# Tracing mutations in a minibinder against Cpp4

The target was Cpp4, a bacterial protein.

Target sequence: MRTEYKHNPPIPYSLHDMRVKKIIIQDQTIALEFEDGYEKLTEPFEQVEGNITIEGVDFDCTCVMLQSKWGNYGKFNGEKLELEHFIKRYKNYSFEIVNELYGYNQVLYSGYLSILETEDLVQMDISIYFTGKIIYDTKE

Starting minibinder: GTIKVRILVDKTKKGITVWVIATTEVGGQTQVNAVTMPVDLDKLRAAMREELPELTDEQIEEIAEIVAEEEAEMLADPDKGFSQVNLLFPRPN

Computed backbone of the complex, before any changes:
Amino acid sequence: MRTEYKHNPPIPYSLHDMRVKKIIIQDQTIALEFEDGYEKLTEPFEQVEGNITIEGVDFDCTCVMLQSKWGNYGKFNGEKLELEHFIKRYKNYSFEIVNELYGYNQVLYSGYLSILETEDLVQMDISIYFTGKIIYDTKE
Amino acid sequence: GTIKVRILVDKTKKGITVWVIATTEVGGQTQVNAVTMPVDLDKLRAAMREELPELTDEQIEEIAEIVAEEEAEMLADPDKGFSQVNLLFPRPN
């Protein structure tokens, strides 16, 4: 049985409107490198430089989902990529996180991929299945 | 106002899972509620009823029927591994 996580957990940081510039796979981890870090949800409330590491990732249950640029409602024939293939295909981008959604052993980062050469925005979701921890590596 | 619903159905080696993500505007603020689970239509209906209170029973049934159809297509077609359906519902009066 799998329990869905409805509310924001007591996470000390918000990724809303923050931008990921690089995603790195190493063994069973994913590292997200942020352009400008993320927001503290504890006093003092401020943006801090930092990255995220997610441990215990199952890459067979992890993917990137790209929606077609047009047609915001209805059924979409977008593209599902393995994370490794996304990383190989896209080198110069900014992924703005709009929503972070947490399930049991899952996180979905929803937002917009900006391809820096073309000015296009593509709706993108990163779905990560993981059994380890999400680690917020801040520079303090 | 409106309710925007994203349905994501994903087939992996471990099975077929679903995200149902409901987004609304409440008092000028965006509210996002979601459920995720392996596809089991009775459990999904119950989870949406509990966790997506903005949805009517009729809307919940429509979502469940879409999930059932997408799951059936994925089981019948080995090359179909992902489906996304976006819906726009009016808020109930």

All structures were models, and the effects on binding were computed from them rather than measured.

## 1. K14W + L87I

The starting design served as the template, the best design so far. Its loop residue K14 formed a salt bridge with target D58 and leaned against C61, while L87 only grazed target Y73.

The mutant was predicted to bind about equally well, and the template stayed. W14 kept the C61 contact without the salt bridge, and I87 remained peripheral, suggesting that this charge pair was dispensable.

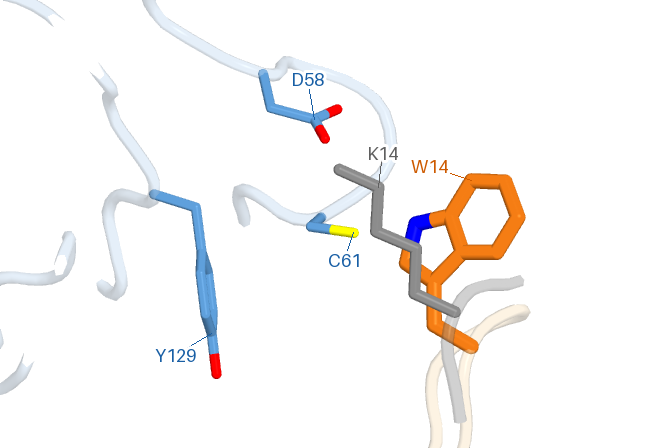
K14W beside target D58, C61 and Y129, with the old side chain gray, the new one orange and target residues blue. The close-ups each come from a single predicted structure, whose polar contacts are dashed; the text counts only contacts that most of the models share.

## 2. K14M + W19F

K14 changed again, along with W19, whose ring in the binder's second strand lay against target L101, Y102, Q106 and L108.

This pair made a poorer predicted binder. M14 lost the D58 salt bridge, and F19 no longer reached L101 or Y102. Since losing that bridge had been tolerated in mutant 1, the smaller ring was the likelier cause.

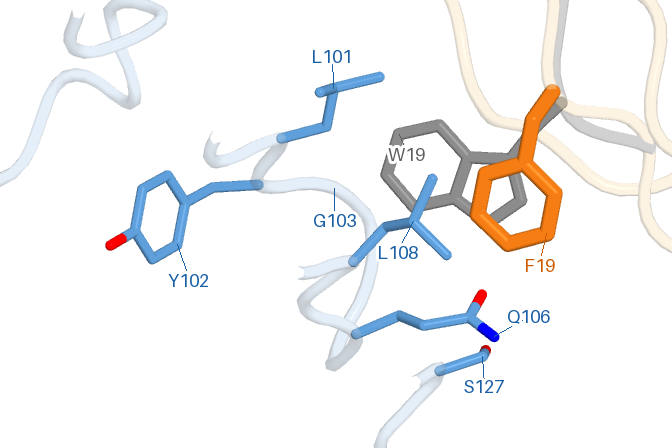
W19F with target L101, Y102, Q106 and L108.

## 3. D10E + Q84M

Binder D10 formed a salt bridge with target K80. Q84, in the fourth strand, hydrogen-bonded to target Q67 and met F76 through both side chain and backbone.

Predicted binding was worse. E10 preserved the salt bridge and M84 the backbone pairing, but the Q67 hydrogen bond and side-chain contact with F76 vanished. Methionine lacks glutamine's polar amide, a plausible explanation, though neither mutation was tested alone.

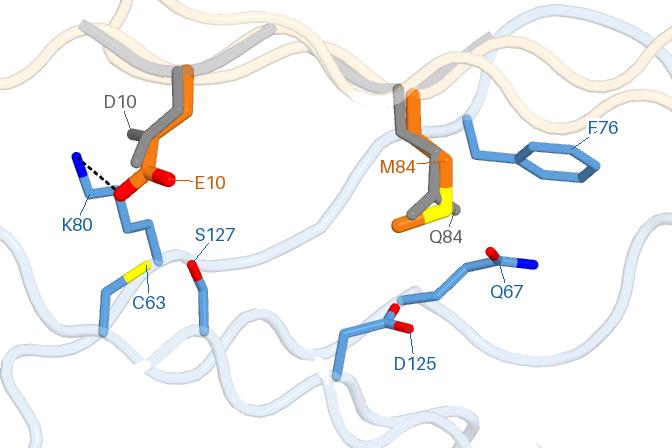
Q84M and D10E with target Q67, F76 and K80.

## 4. T36G + E51D

T36, in the binder's third strand, brushed target G103 and Q106. E51, in the first helix, touched target K6.

Predicted binding hardly moved, so neither mutation was kept. G36 made a backbone hydrogen bond with target Y104, while D51 had no lasting contact and binder N86 lost its bond to the backbone of target N72. Gains and losses may have cancelled.

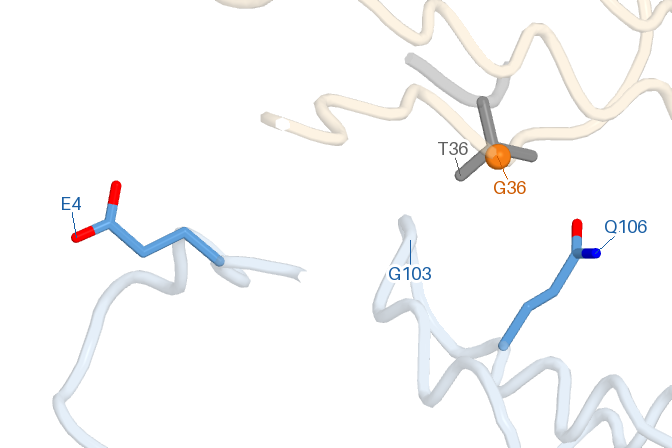
T36G near target G103 and Q106.

## 5. E51R + F82Y

This mutant reversed the charge of E51, the neighbor of target K6. It also added a hydroxyl to F82, which rested on target M65 and K80.

It was a comparable predicted binder, leaving the template unchanged. R51 just skimmed target H7. Y82 added contact with target G78 and a hydrogen bond to Q67, without an evident net benefit.

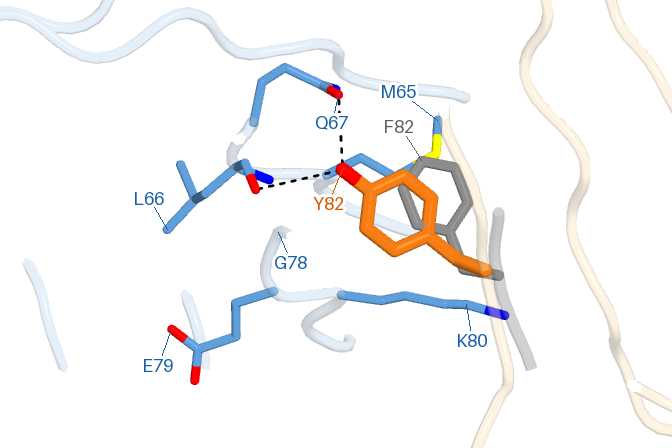
F82Y among target M65, Q67, G78 and K80.

## 6. W19L

Leucine replaced the tryptophan that spanned target L101, Y102, Q106 and L108.

The mutant was predicted to bind far worse, and modelling could not place it reliably on the target. With no new contacts to inspect, the reason is an inference: this patch seemed to need a broad, flat ring, and hydrophobicity alone was insufficient. That also fitted the phenylalanine result in mutant 2.

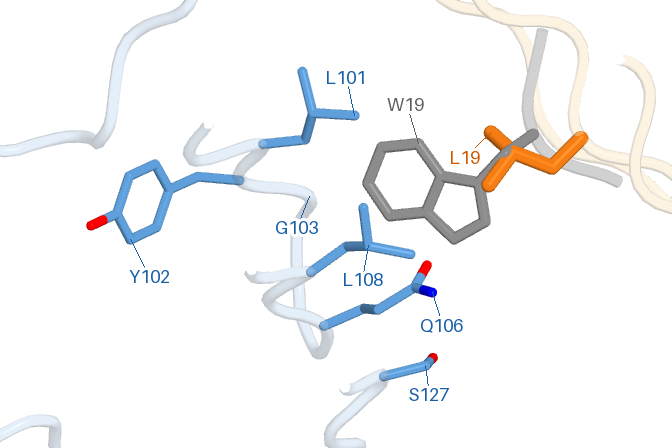
W19L facing target L101, Y102, Q106 and L108.

## 7. F82W

Binder F82, lying against target M65 and K80, was enlarged to tryptophan.

The result was a better predicted binder and became the template. W82 retained both contacts and reached target G78, although binder N86 lost its hydrogen bond to target N72. Tyrosine had also reached G78 in mutant 5, so the advantage probably came from the larger ring's overall fit.

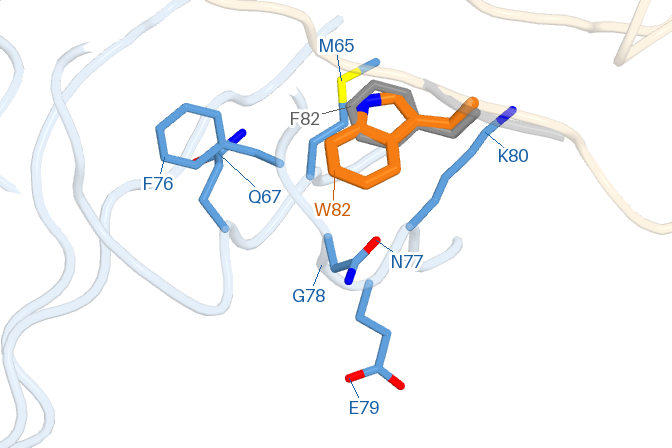
F82W with target M65, G78 and K80.

## 8. D10N + L88E

In the new template, D10 touched target M65 and paired with the charge of target K80. L88 sat against target Y73.

The mutant was predicted to bind better, and both mutations were carried forward. N10 replaced the salt bridge with a hydrogen bond, while E88 stayed against Y73 and hydrogen-bonded to it. Binder T36 and P38 also gained contact with target G103 and Y104, respectively. The polar pairings may have helped, but their contributions could not be separated.

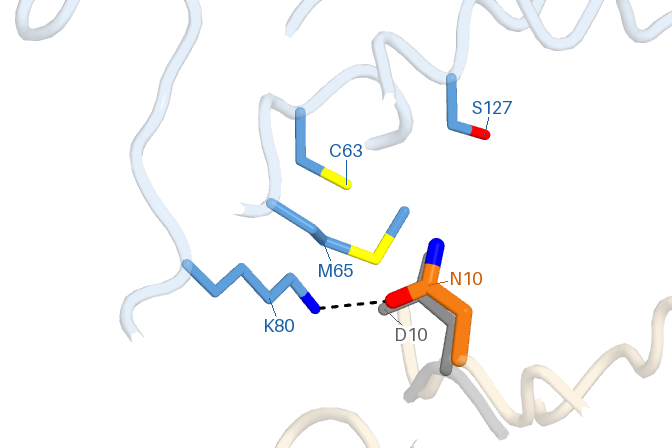
D10N near target C63, M65 and K80.

## 9. R6M + P38Y

R6, in the binder's first strand, made a hydrogen bond to target S110 and a salt bridge with D125. P38 nestled against target Y104.

Together the mutations gave a poorer predicted binder. M6 lost both polar interactions and scarcely reached target L108, while Y38 found no stable partner. Either loss could have been responsible, and extra contacts at binder W82 did not compensate.

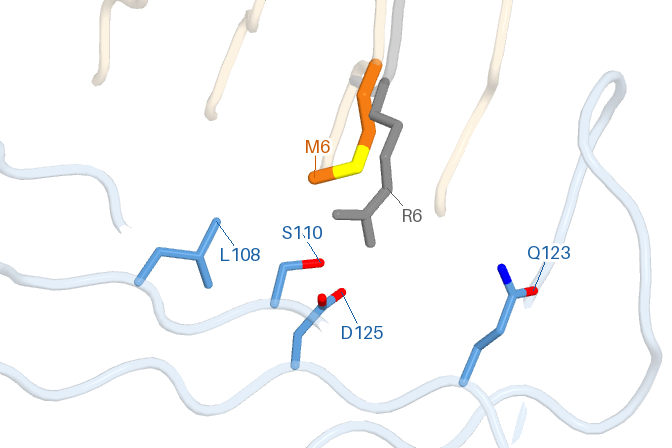
R6M with target L108, S110 and D125.

## 10. L8F + E73D

Binder L8 touched target L108, and E73, in the second helix, formed a salt bridge with target K75.

This mutant was also predicted to bind worse. F8 kept the L108 contact without adding partners, and D73 lost the salt bridge. Aspartate was probably too short to reach the lysine well, though the bulkier F8 may have contributed.

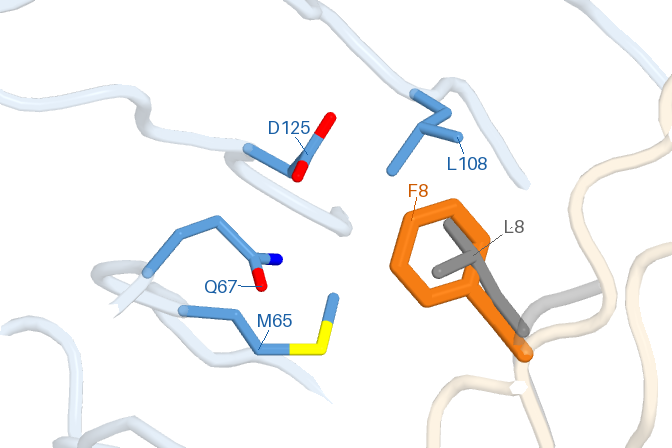
L8F beside target M65, L108 and D125.

## 11. K11D

Binder K11 hydrogen-bonded through the backbone with target K80. The mutation reversed its charge.

Predicted binding was essentially unchanged, and the template stood. D11 made the same bond while some contacts shifted elsewhere. A backbone interaction can survive a very different side chain, which likely explained the tolerance.

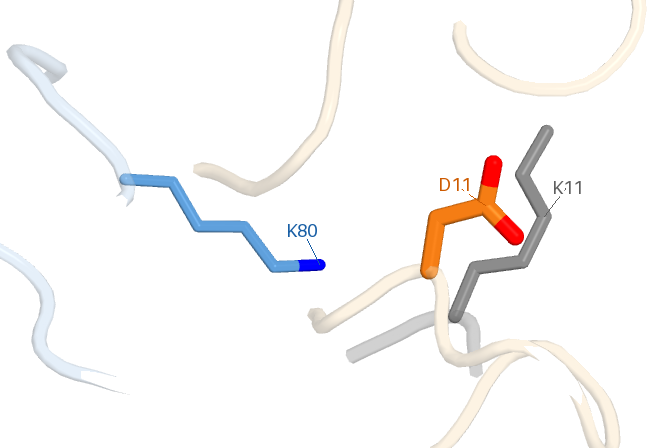
K11D next to target K80.

## 12. T12P + E70P

Binder T12 touched target C61 from a loop. E70, in the second helix, lay against target K75 and formed a salt bridge with it.

The double proline mutant was a poorer predicted binder. P12 kept the C61 contact, but P70 left the interface and binder E73 lost its own bridge to K75. Proline disrupts helical hydrogen bonding, so it may have disturbed the helix presenting both glutamates.

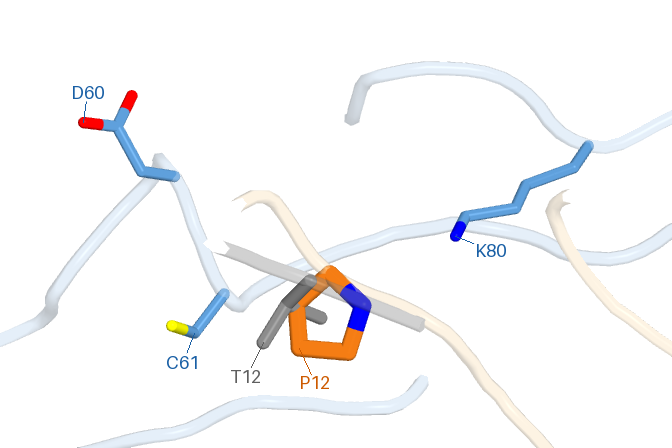
T12P near target D60, C61 and K80.

## 13. G81T

The binder's loop residue G81 shared a backbone hydrogen bond with target K80.

With threonine there, the design was predicted to bind much as before, and the mutation was not kept. The bond persisted, and the added side chain apparently neither obstructed it nor found a useful partner.

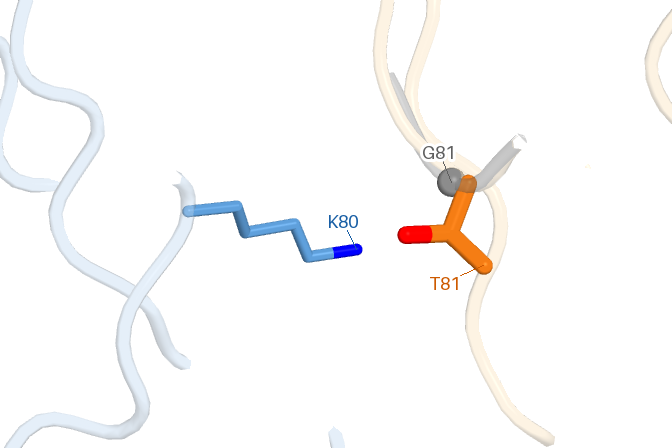
G81T beside target K80.

## 14. L8N

L8, the binder's hydrophobic contact with target L108, became a polar residue of similar size.

The mutant was predicted to bind worse. N8 hydrogen-bonded to target D125 but gave up L108. Burying a polar group means shedding its water, and the new bond probably did not repay that cost and the lost packing.

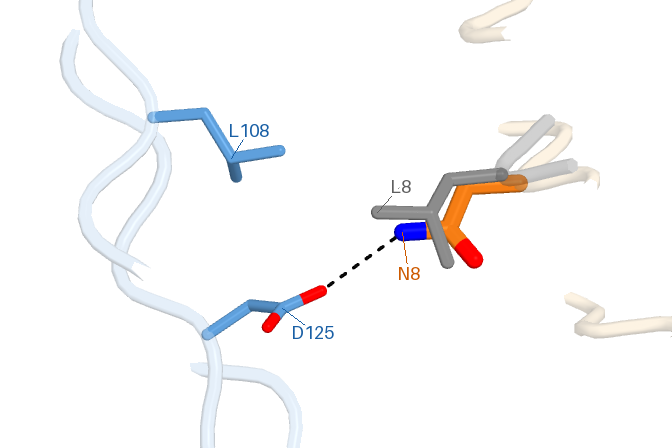
L8N with target L108 and D125.

## 15. K80L

The binder's own K80, in a loop, placed a positive charge close to the positive charge of target K75.

Leucine made a better predicted binder, which became the template. L80 itself only brushed target N77, so relief of repulsion was the likely benefit. Nearby, binder W82 gained contact with target Q67 and a hydrogen bond to the G78 backbone, while binder L8 reached target M65.

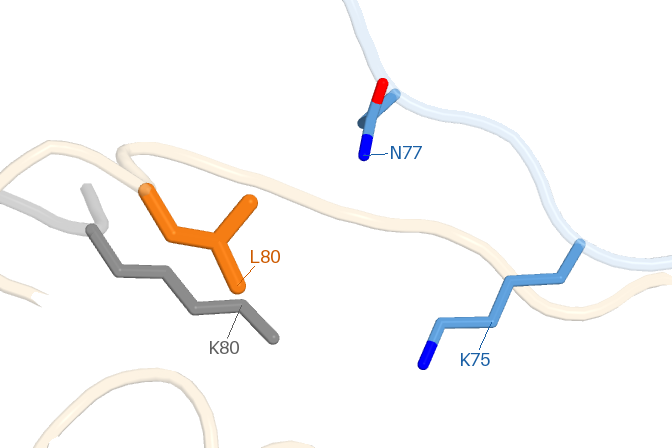
Binder K80L near target K75 and N77.

## 16. T30R

T30, in the binder's third strand, had no consistent contact with the target.

Arginine there was predicted to bind worse. R30 formed hydrogen bonds with target N99 and the backbone of V98, while binder W82 lost one to the backbone of target E79. These contacts did not clearly explain the decline, but they showed that added hydrogen bonds need not improve a prediction.

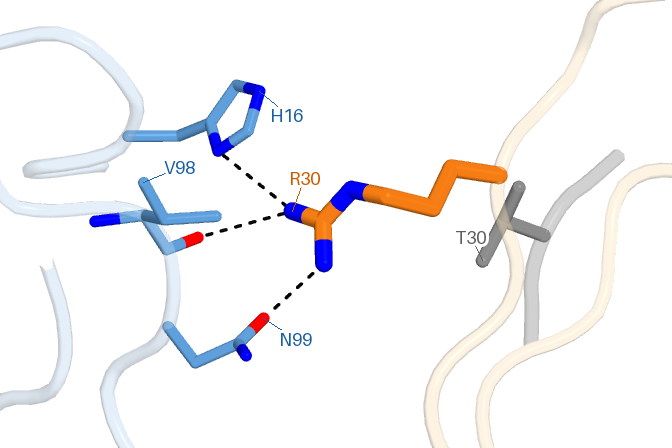
T30R with target H16, V98 and N99.

## 17. T36G + E51D

The pair from mutant 4 returned on the current template. T36 again lightly touched target G103 and Q106, while E51 now had no steady partner.

This time the mutant was a poorer predicted binder. G36 again bonded to the backbone of target Y104, and D51 made no lasting contact. However, binder K14 lost contact with target Y129, and W82 lost its bond to target E79. The effect of the pair evidently depended on the surrounding sequence.

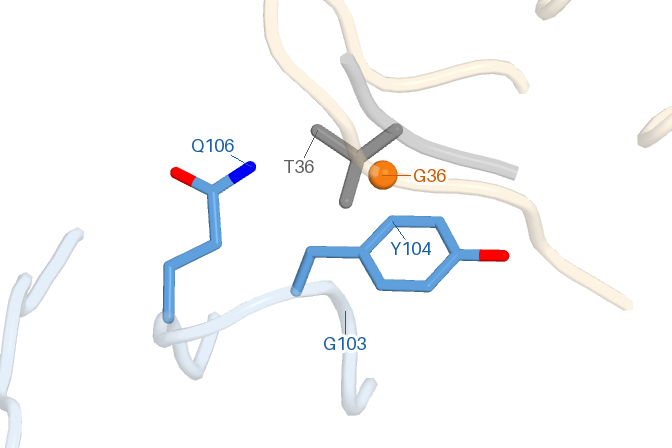
T36G beside target G103, Y104 and Q106.

## 18. T17L + S83T

T17, in the binder's second strand, had no regular target contact. S83, in the fourth, just reached target F76 and N77.

The mutant was predicted to bind better, and both mutations were kept. L17 settled against target Y104, T83 stayed marginal, and binder T36 gained a hydrogen bond to target Q106. Leucine covering the aromatic ring was a plausible source of the gain, though it was never tested alone.

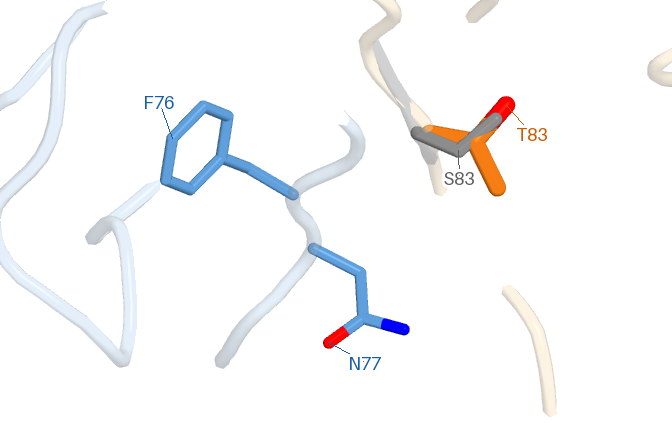
S83T near target F76 and N77.

## What the predictions favor against Cpp4

Mutant 18 was the best design overall, carrying D10N + T17L + K80L + F82W + S83T + L88E. It was predicted to bind far better than the starting design, with a confidently modelled interface.

Final sequence: GTIKVRILVNKTKKGILVWVIATTEVGGQTQVNAVTMPVDLDKLRAAMREELPELTDEQIEEIAEIVAEEEAEMLADPDLGWTQVNLEFPRPN

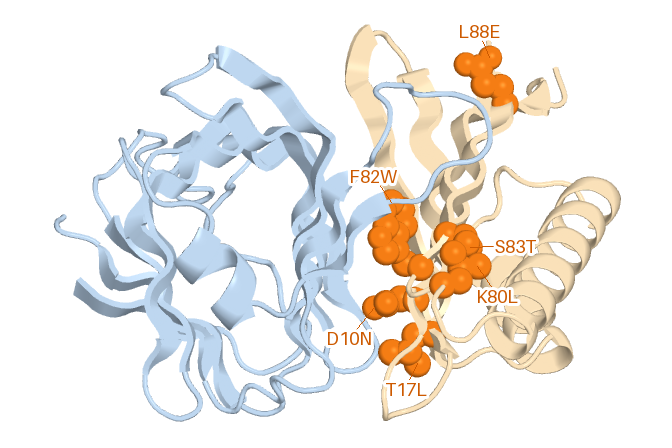
The final complex, with the target pale blue, the binder pale orange and side chains that differ from the start as orange spheres.

The predictions favored tryptophan at two binder positions. W19 covered target L101, Y102, Q106 and L108, while W82 lay across target M65, Q67 and the stretch from N77 to K80. Smaller hydrophobic residues surrounded them: L8 against target M65 and L108, I21 against L101, and L17 and P38 against Y104.

The binder's fourth strand paired with the target backbone through Q84 and N86, with glutamine's amide also serving target Q67. The favored designs kept binder R6 for target S110 and D125, and glutamates at 70 and 73 for target K75. A neutral asparagine at binder position 10 was enough for target K80. These preferences came from paired mutations and were less certain, while positions 11, 14 and 81 tolerated substitution.

The predictions argued against shrinking W19, putting a polar residue at position 8 or arginine at 30, and, more tentatively, introducing proline into the second helix. Near target K75, they favored keeping the acidic partners and avoiding a positive charge at binder position 80.